User: The target is BioC, a malonyl-CoA O-methyltransferase from Clostridia, possibly just one domain of it. The binder is a 63-residue minibinder.

Target sequence: MNRHPGGEEQTIHLLKRIELKKGMKALDLGAGEGETVRIMKAFGLNVQGVDLAPRSSEVQRGDFLDLQYAADSMDLCISQCAFFVSRDQKKAVSECWRVLKKGGFLLLSDLDPGNLLEIVKETGFTILCQEDQTALWREYYLDAIWNDSFCCEDHKLLQKEYKGRKIGYIMIVGRKE

Starting binder sequence: MSDEFFFEIVDAYVAGDRKRLLELSIQLMREEGFPEESVKQLEAAFAQGGSIPRKYRELKEAQ

This is the structural model for those sequences.
């Protein structure tokens, strides 16, 4: 079962939106079982996974709403399908901004209540690309239902936060100038 | 599919409303061009107390 829409293929797609250089210091925010950490290590990155409830020794316990890394210390932040569930996408994106060096990248894909791109722009990122991936997210969600593995708590969160609003899924690549 | 219809399916599944989930699944099957034999098989699974989601997946994968 994929941990996010599009699985490994979408992780690689997102990473390939920028020119990766071996040795880049990277954070995977919401890393879970460490699948993306392992992929990024295979690309030669110096990666640290962060999750509130890590499920792998390769992932450090931490809160991406209050990162324990110095300002201007990272080349790259990646997060997939995690910031929305924290209920504070603005704070999550602002923490990415804080820890990223000038010239560093934000690679983000997440549920979009309609203002995620604006949040990223208003934080200060230059948008290098964006893709509407709502169809991919719906496929992911229905697949969880059809495998009888849907998490009722995630649904309650969506209903509570999105009743009466259009919800989408978006990929955003930003650079801290 | 519309956002409203998508969430109707999710709500029926979460609530355990098997009859509503069957109705929505049949509607989706017909919109996607499944043969009526598939609809009958899903209805049979419902009548036998079987899992609507798993049967839908089986029928979809057989397409």
């Amino acid at each position: 079962m994929n941990r996010h829409p599009g699985g490994e293929e979408q992780t690689i797609h997102l990473l390939k939106r920028i020119e990766l250089k071996k040795g880049m210091k990277a954070l995977d925010l919401g890393a879970g079982e460490g699948e993306t950490v392992r992929i990024m290590k295979a690309f030669g990155l110096n990666v640290q996974g962060v999750d509130l409830a890590p499920r792998s020794s390769e992932v450090q316990r931490g809160d991406f709403l209050d990162l324990q890394y110095a300002a201007d210390s990272m080349d790259l932040c990646i997060s997939q399908c995690a910031f929305f569930v924290s209920r504070d996408q603005k704070k999550a994106v602002s923490e990415c901004w804080r820890v990223l060096k000038k010239g560093g990248f934000l690679l983000l894909s997440d549920l979009d209540p309609g203002n995620l791109l604006e949040i990223v722009k208003e934080t200060g990122f230059t948008i290098l690309c964006q893709e509407d991936q709502t169809a991919l997210w719906r496929e992911y969600y229905l697949d969880a239902i059809w495998n009888d593995s849907f998490c009722c708590e995630d649904h309650k969160l969506l209903q509570k936060e999105y009743k009466g609003r259009k919800i989408g899924y978006i990929m955003i690549v930003g650079r801290k100038e | 599919m519309s956002d409203e219809f998508f969430f109707e399916i999710v709500d029926a599944y979460v609530a355990g409303d098997r009859k509503r989930l069957l109705e929505l699944s049949i509607q989706l099957m017909r919109e996607e061009g499944f043969p009526e034999e598939s609809v009958k098989q899903l209805e049979a699974a419902f009548a036998q107390g079987g899992s609507i989601p798993r049967k839908y997946r089986e029928l979809k994968e057989a397409q």

What is the site like?

Model: It is a mostly helical stretch of the target, from Trp137 to Ile167, mixing aromatic and aliphatic side chains with charged and polar ones. The binder faces it mainly with helices 1 and 4. Every structure and effect here is predicted, and none comes from a binding measurement. Each candidate is compared with the parent sequence, meaning the best design so far.

User: What does Pro53 to Ala do, in the binder's helix 4?

Model: It is expected to make little difference. Proline rests against the target's Trp146, and alanine keeps that contact while also reaching Ile145. A small nonpolar side chain seems to serve as well as the ring. The parent sequence stays.

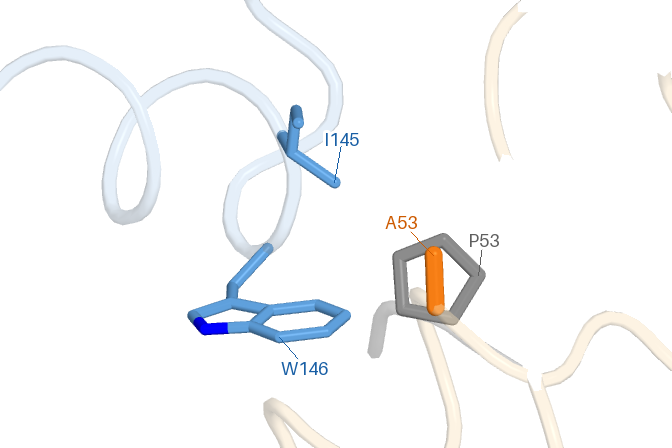
Binder Pro53 to Ala, with the old side chain gray, the new one orange, and target Ile145 and Trp146 blue. Only one of the repeated predictions is pictured each time, with dashes for its possible hydrogen bonds; the text follows the consensus of the predictions, so the two can differ.

User: And Pro53 to Thr?

Model: The predicted effect is neutral, so Pro53 remains. Threonine meets the target's Trp146 as proline does, suggesting that this contact accepts several compact side chains.

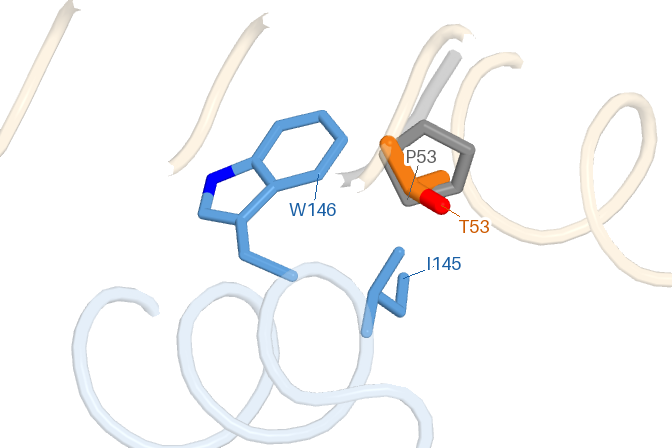
Binder Pro53 to Thr beside target Ile145 and Trp146.

User: What about Val10 to Ser, in helix 1?

Model: This is expected neither to help nor to hurt. Valine lies against the target's Tyr141, Ile145, Phe150 and His155, whereas serine hydrogen-bonds to Gln159. The polar interaction may make up for the lost packing. The parent sequence is unchanged.

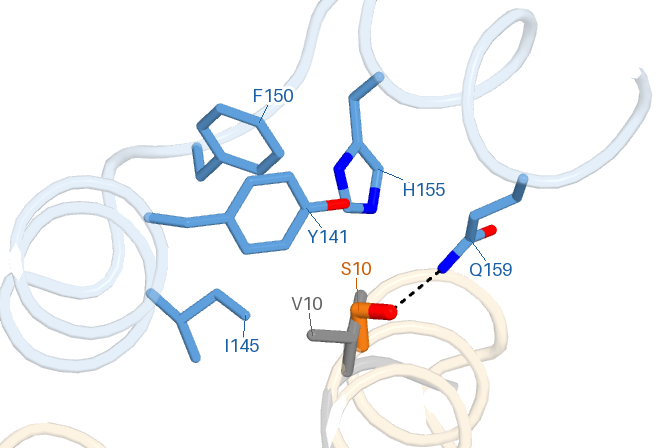
Binder Val10 to Ser with target Tyr141, Ile145, Phe150, His155 and Gln159.

User: How does Phe6 to Leu fare, on the same helix?

Model: It comes out about even and is not adopted. Phenylalanine spans the target's Trp137, Arg138, Tyr141 and Leu142, while leucine reaches only Leu142. Binder Pro53 gains target Ile145, but binder Tyr13 loses its hydrogen bond to Asp148, and binder Arg57 its packing against Asn147. The contacts don't explain why these losses cost so little.

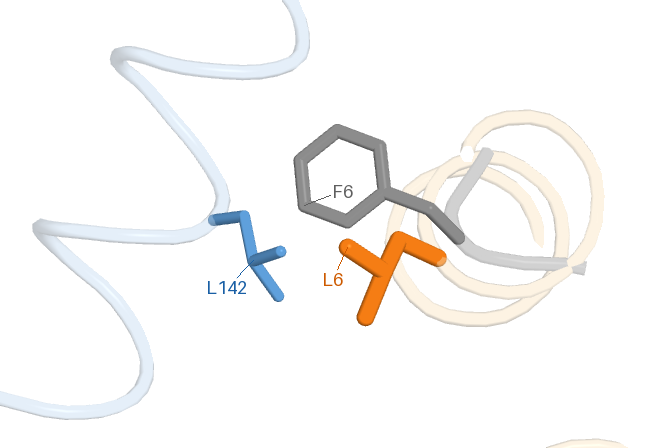
Binder Phe6 to Leu near target Leu142, with the old binder laid onto the new pose.

User: What happens with Phe7 to Trp?

Model: This substitution is expected to help. In helix 1, phenylalanine touches the target's loop residue Ile167; tryptophan instead lies against the helical residues Trp137, His155 and Leu158. Its larger ring system plausibly bridges surfaces that phenylalanine cannot. Elsewhere, binder Pro53 picks up target Ile145, and binder Tyr13 loses its hydrogen bond to Asp148. Trp7 enters the parent sequence.

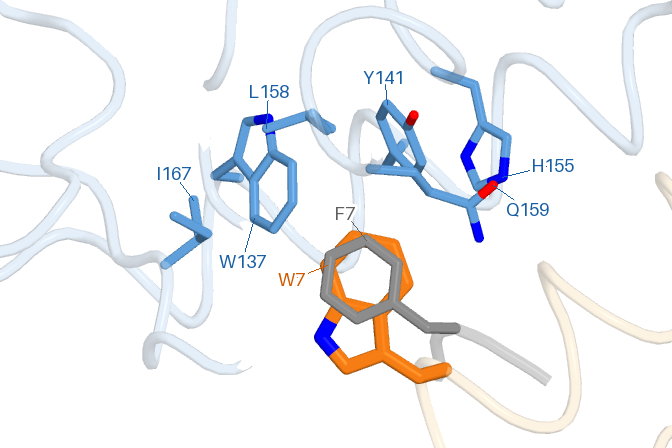
Binder Phe7 to Trp among target Trp137, Tyr141, His155, Leu158, Gln159 and Ile167.

User: And Met29 to Ala, in helix 2?

Model: Alanine is expected to help here, and it is carried forward. Neither residue makes a lasting contact with the target, so the interface offers no explanation. An effect on how the binder's own helices fit together is possible, but that is conjecture.

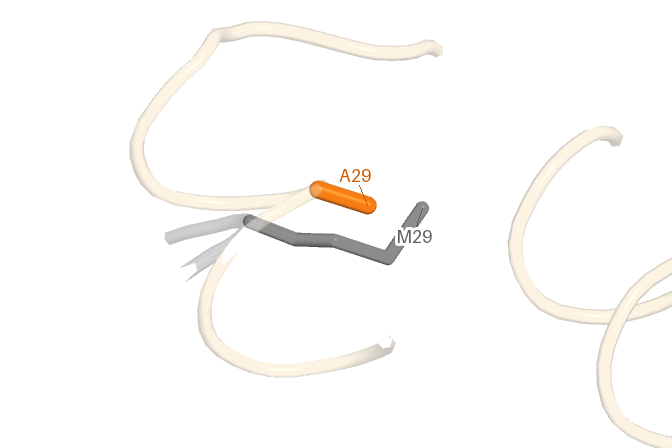
Binder Met29 to Ala, with no target residue close enough to draw.

User: What about its neighbor, Leu28 to Val?

Model: That is expected to hurt badly, so Leu28 stays. In the parent sequence, leucine reaches the target's Trp146, while valine has no stable contact with the target. The salt bridge from binder Lys60 to target Asp143 also disappears. Valine is probably too short, and its branching near the backbone suits a helix less well.

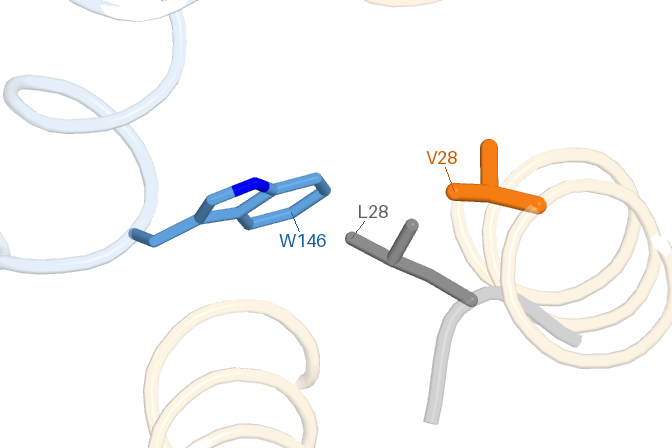
Binder Leu28 to Val beside target Trp146.

User: What does Asp3 to Leu do, early in helix 1?

Model: It is expected to hurt a great deal and is dropped. Aspartate forms a salt bridge with the target's Arg138. Uncharged leucine cannot, and leans on Lys166 instead, which appears to be a poor exchange for the charge pair.

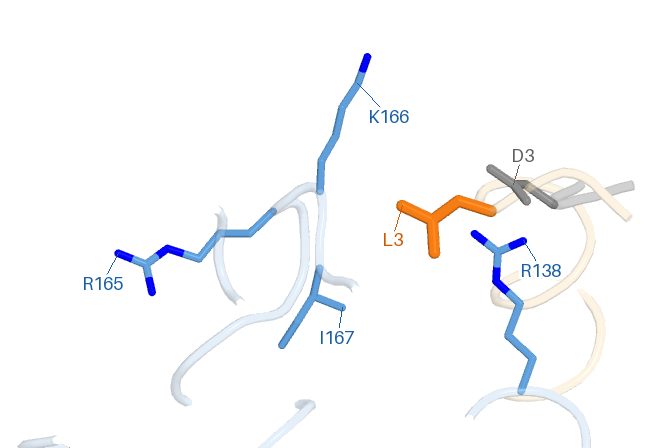
Binder Asp3 to Leu with target Arg138, Arg165, Lys166 and Ile167.

User: And Tyr13 to Val, farther along that helix?

Model: Valine is expected to hurt severely. Tyrosine covers the target's Ile145 and Phe150, but valine retains only Ile145. Binder Val14, Pro53 and Arg57 also lose their packing against target Phe150, Ile145 and Trp146, respectively. New contacts from binder Trp7 and Asp11 to target Lys163, and from binder Lys60 to Glu139, do not compensate. The ring may help seat this whole region, and the parent sequence keeps it.

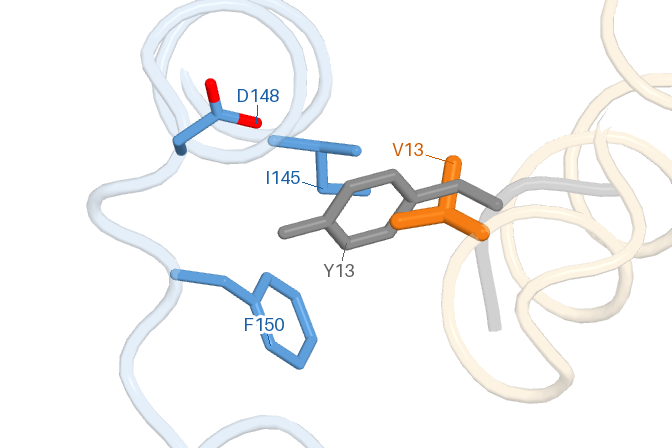
Binder Tyr13 to Val near target Ile145, Asp148 and Phe150.

User: How about Phe46 to Tyr, in helix 3?

Model: No real change is expected, and Phe46 stays. Neither ring engages the target consistently, so the added hydroxyl presumably has nothing to offer the interface.

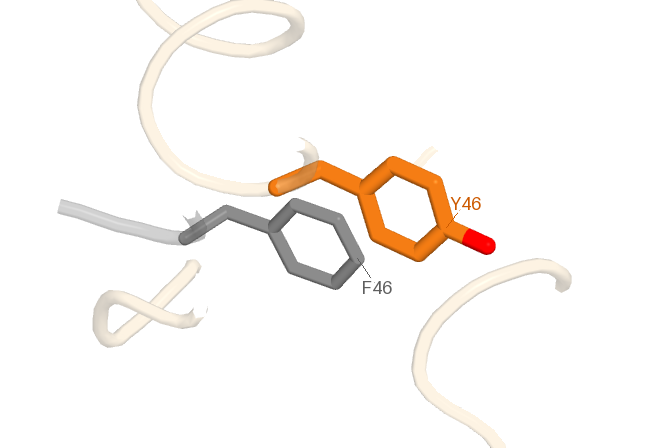
Binder Phe46 to Tyr, with no target residue near enough to show.

User: And Tyr56 to Phe, in helix 4?

Model: The candidate is predicted to be level with the parent sequence, which stands. Both rings sit against the target's Trp146, suggesting that this contact does not need the hydroxyl.

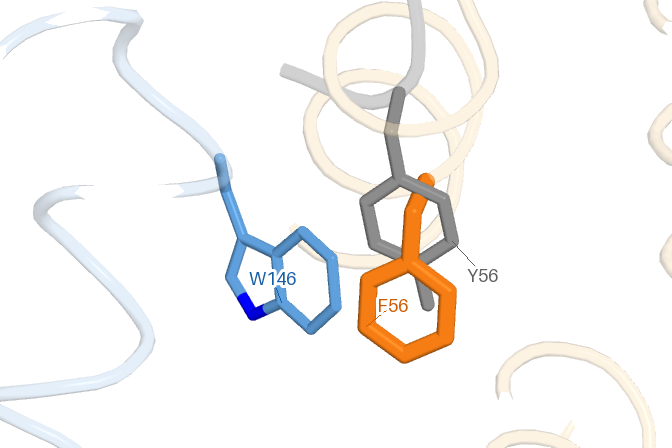
Binder Tyr56 to Phe beside target Trp146.

User: What comes of Trp7 to Gln?

Model: It is expected to hurt greatly. In the current parent sequence, Trp7 contacts the target's Trp137, His155 and Arg165. With glutamine, the binder cannot be placed reliably, so no new contacts can be described. A flexible polar side chain likely cannot replace the broad aromatic surface. Trp7 is retained.

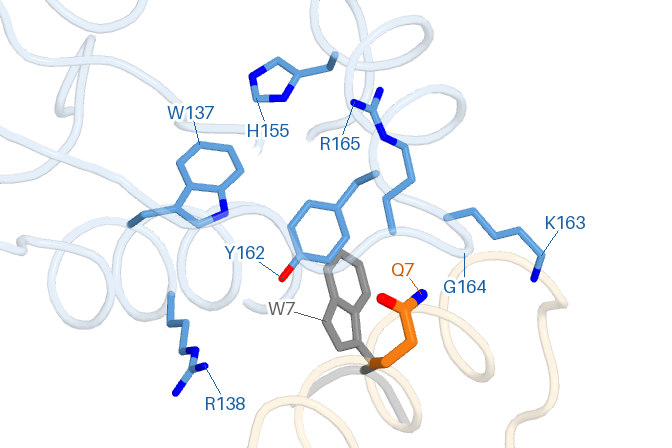
Binder Trp7 to Gln with target residues including Trp137, His155, Tyr162 and Arg165.

User: What if Leu28 to Tyr, in helix 2, comes with Arg54 to Pro, in helix 4?

Model: Together they are expected to leave things much the same, and neither is kept. Tyr28 holds leucine's contact with target Trp146 and adds Leu142. Pro54 gives up arginine's salt bridge to target Asp148 and only grazes Asp143. The binder also shifts: its Trp7 and Asp11 gain target Lys163, and its Tyr13 hydrogen-bonds to Asp148, while its Phe6 leaves Leu142 and its Tyr13 and Val14 leave Phe150. Gains and losses may cancel, but the substitutions cannot be judged separately.

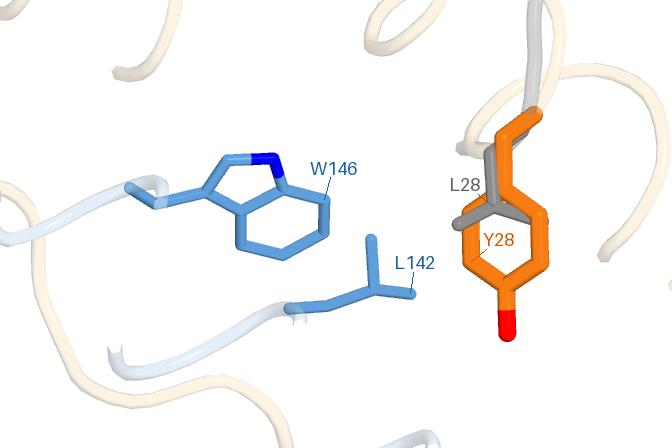
Binder Leu28 to Tyr near target Leu142 and Trp146, with the old binder laid onto the new pose.

User: What about Phe6 to Val?

Model: This one is expected to hurt substantially and is set aside. Valine keeps the target's Arg138 and Leu142 but loses the aromatic Trp137 and Tyr141. Meanwhile, binder Trp7 gains target Tyr141, binder Val10 gains Ile145, and binder Asp11 hydrogen-bonds to His155. Leucine loses those aromatic partners too without penalty, so contacts alone don't explain the result. Its longer reach or better fit in a helix may be the difference.

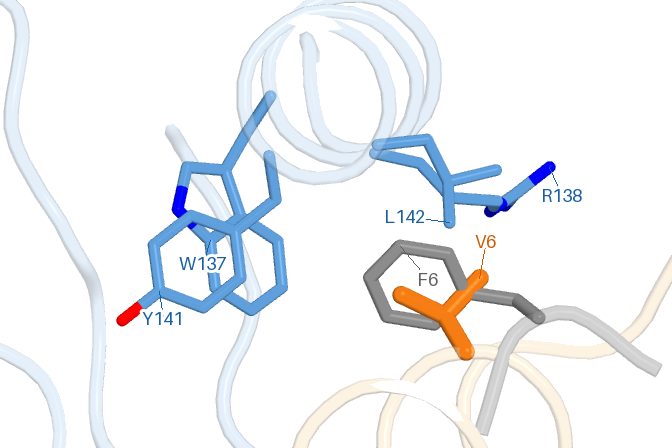
Binder Phe6 to Val among target Trp137, Arg138, Tyr141 and Leu142.

User: And Phe6 to Glu?

Model: Glutamate is expected to hurt sharply, so Phe6 stays. No trustworthy arrangement of the complex emerges. Although the target's Arg138 is nearby, phenylalanine's other partners are Trp137, Tyr141 and Leu142, and burying a charge among them is probably costly.

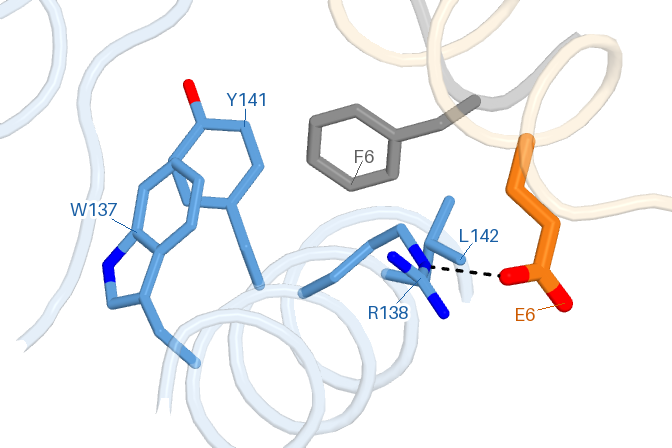
Binder Phe6 to Glu among target Trp137, Arg138, Tyr141 and Leu142.

User: How does Trp7 to Asn fare together with Pro53 to Ile?

Model: The pair is expected to hurt heavily, and both are discarded. In the parent sequence, Trp7 meets target Trp137, His155 and Arg165, and Pro53 meets target Ile145 and Trp146. The candidate's placement is too uncertain to assign contacts. The glutamine result makes losing Trp7 a plausible cause, but isoleucine's share is unknown.

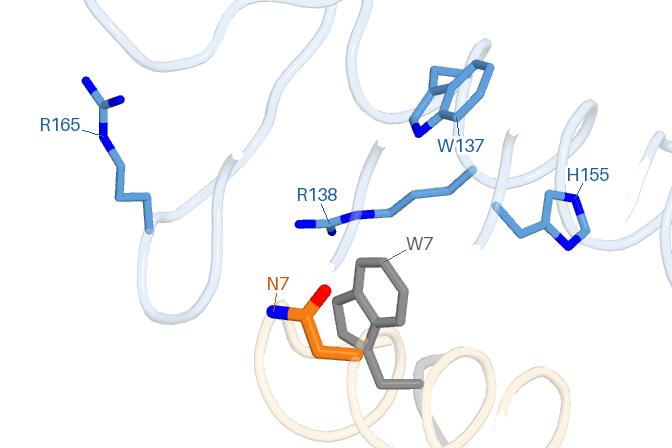
Binder Trp7 to Asn with target Trp137, Arg138, His155 and Arg165.

User: What about Val10 to Pro together with Tyr13 to Phe?

Model: This combination is expected to help, and both join the parent sequence. Val10 by now touches only the target's Tyr141, whereas proline nestles against Tyr141, Leu142, Phe150 and His155. Phe13 keeps target Ile145 and Phe150 and adds Cys152. Binder Trp7 gains target Gln159 and Lys163, and binder Asp11 hydrogen-bonds to His155, though binder Val14 loses Phe150.

Proline often disrupts helices, but its compact ring may fit this surface, while phenylalanine preserves the aromatic ring that valine lacks at position 13. Neither substitution can be credited alone.

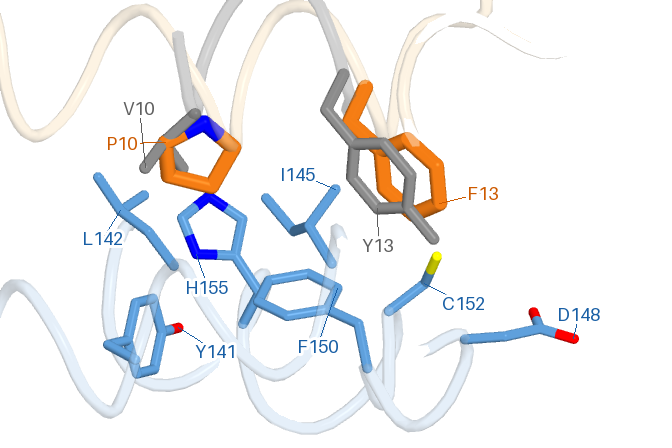
Binder Val10 to Pro and Tyr13 to Phe with target Tyr141, Leu142, Ile145, Asp148, Phe150, Cys152 and His155.

User: And Val14 to Trp, also in helix 1?

Model: It is expected to hurt considerably, so Val14 remains. Valine fits against the target's Cys152, His155 and Lys156, and tryptophan loses Lys156. Binder Trp7 trades target Gln159 and Lys163 for Trp137, binder Met1 loses Leu142, and binder Asp3 gains Lys166. Changes that far along the chain suggest that the extra bulk disturbs how the helix sits.

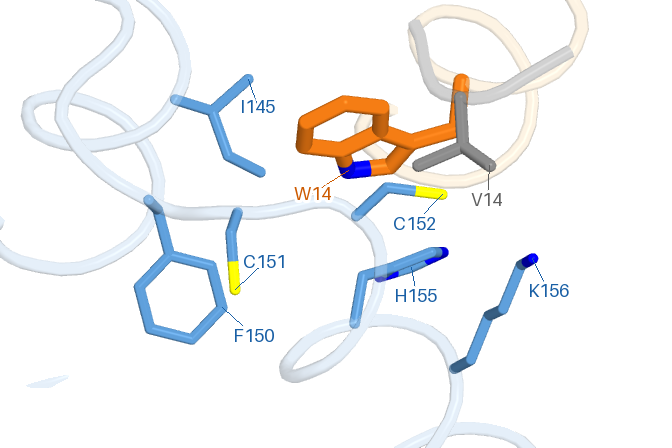
Binder Val14 to Trp near target Phe150, Cys152, His155 and Lys156.

User: Which design is best overall?

Model: The one carrying Phe7 to Trp, Val10 to Pro, Tyr13 to Phe and Met29 to Ala. Together these are expected to help greatly relative to the start, and the interface is predicted with confidence.

Final sequence: MSDEFFWEIPDAFVAGDRKRLLELSIQLAREEGFPEESVKQLEAAFAQGGSIPRKYRELKEAQ

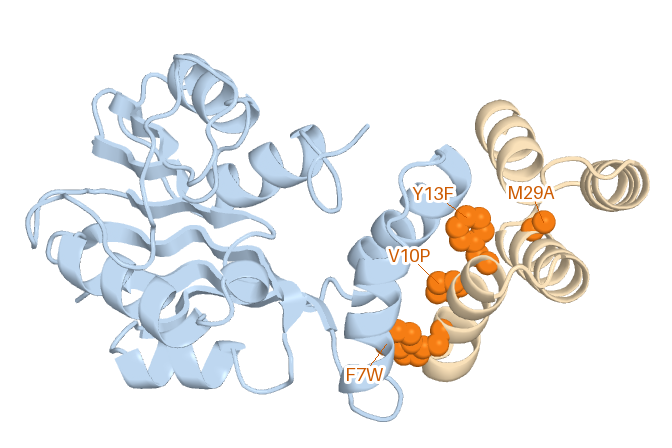
The whole final complex, with the target pale blue, the binder pale orange, and side chains that differ from the start as orange spheres.

User: So what does this target want from a binder?

Model: The predictions favor an aromatic-rich face on helix 1. Binder Phe6 covers the target's Trp137, Tyr141 and Leu142, with leucine a tolerated alternative. Position 7 prefers tryptophan, which ends up against target His155, Leu158, Gln159, Tyr162 and Lys163. Position 13 appears to need a ring over target Ile145 and Phe150. Compact side chains suit positions 10 and 14, with Pro10 supported only alongside Phe13.

Around this face, binder Asp3 pairs with target Arg138, binder Asp11 with Lys163, and binder Lys60 with Glu139 and Asp143, though only Asp3 is probed directly. The target's Trp146 offers another patch, met by binder Pro53, Tyr56 and Arg57. Modest changes at 53 and 56 are tolerated, while position 28 seems to need more reach than valine has. Alanine is favored at 29 for reasons the contacts don't reveal.

The predictions argue against valine or glutamate at 6, a polar amide at 7, valine at 13 or 28, tryptophan at 14, and trading the charge at 3 for leucine.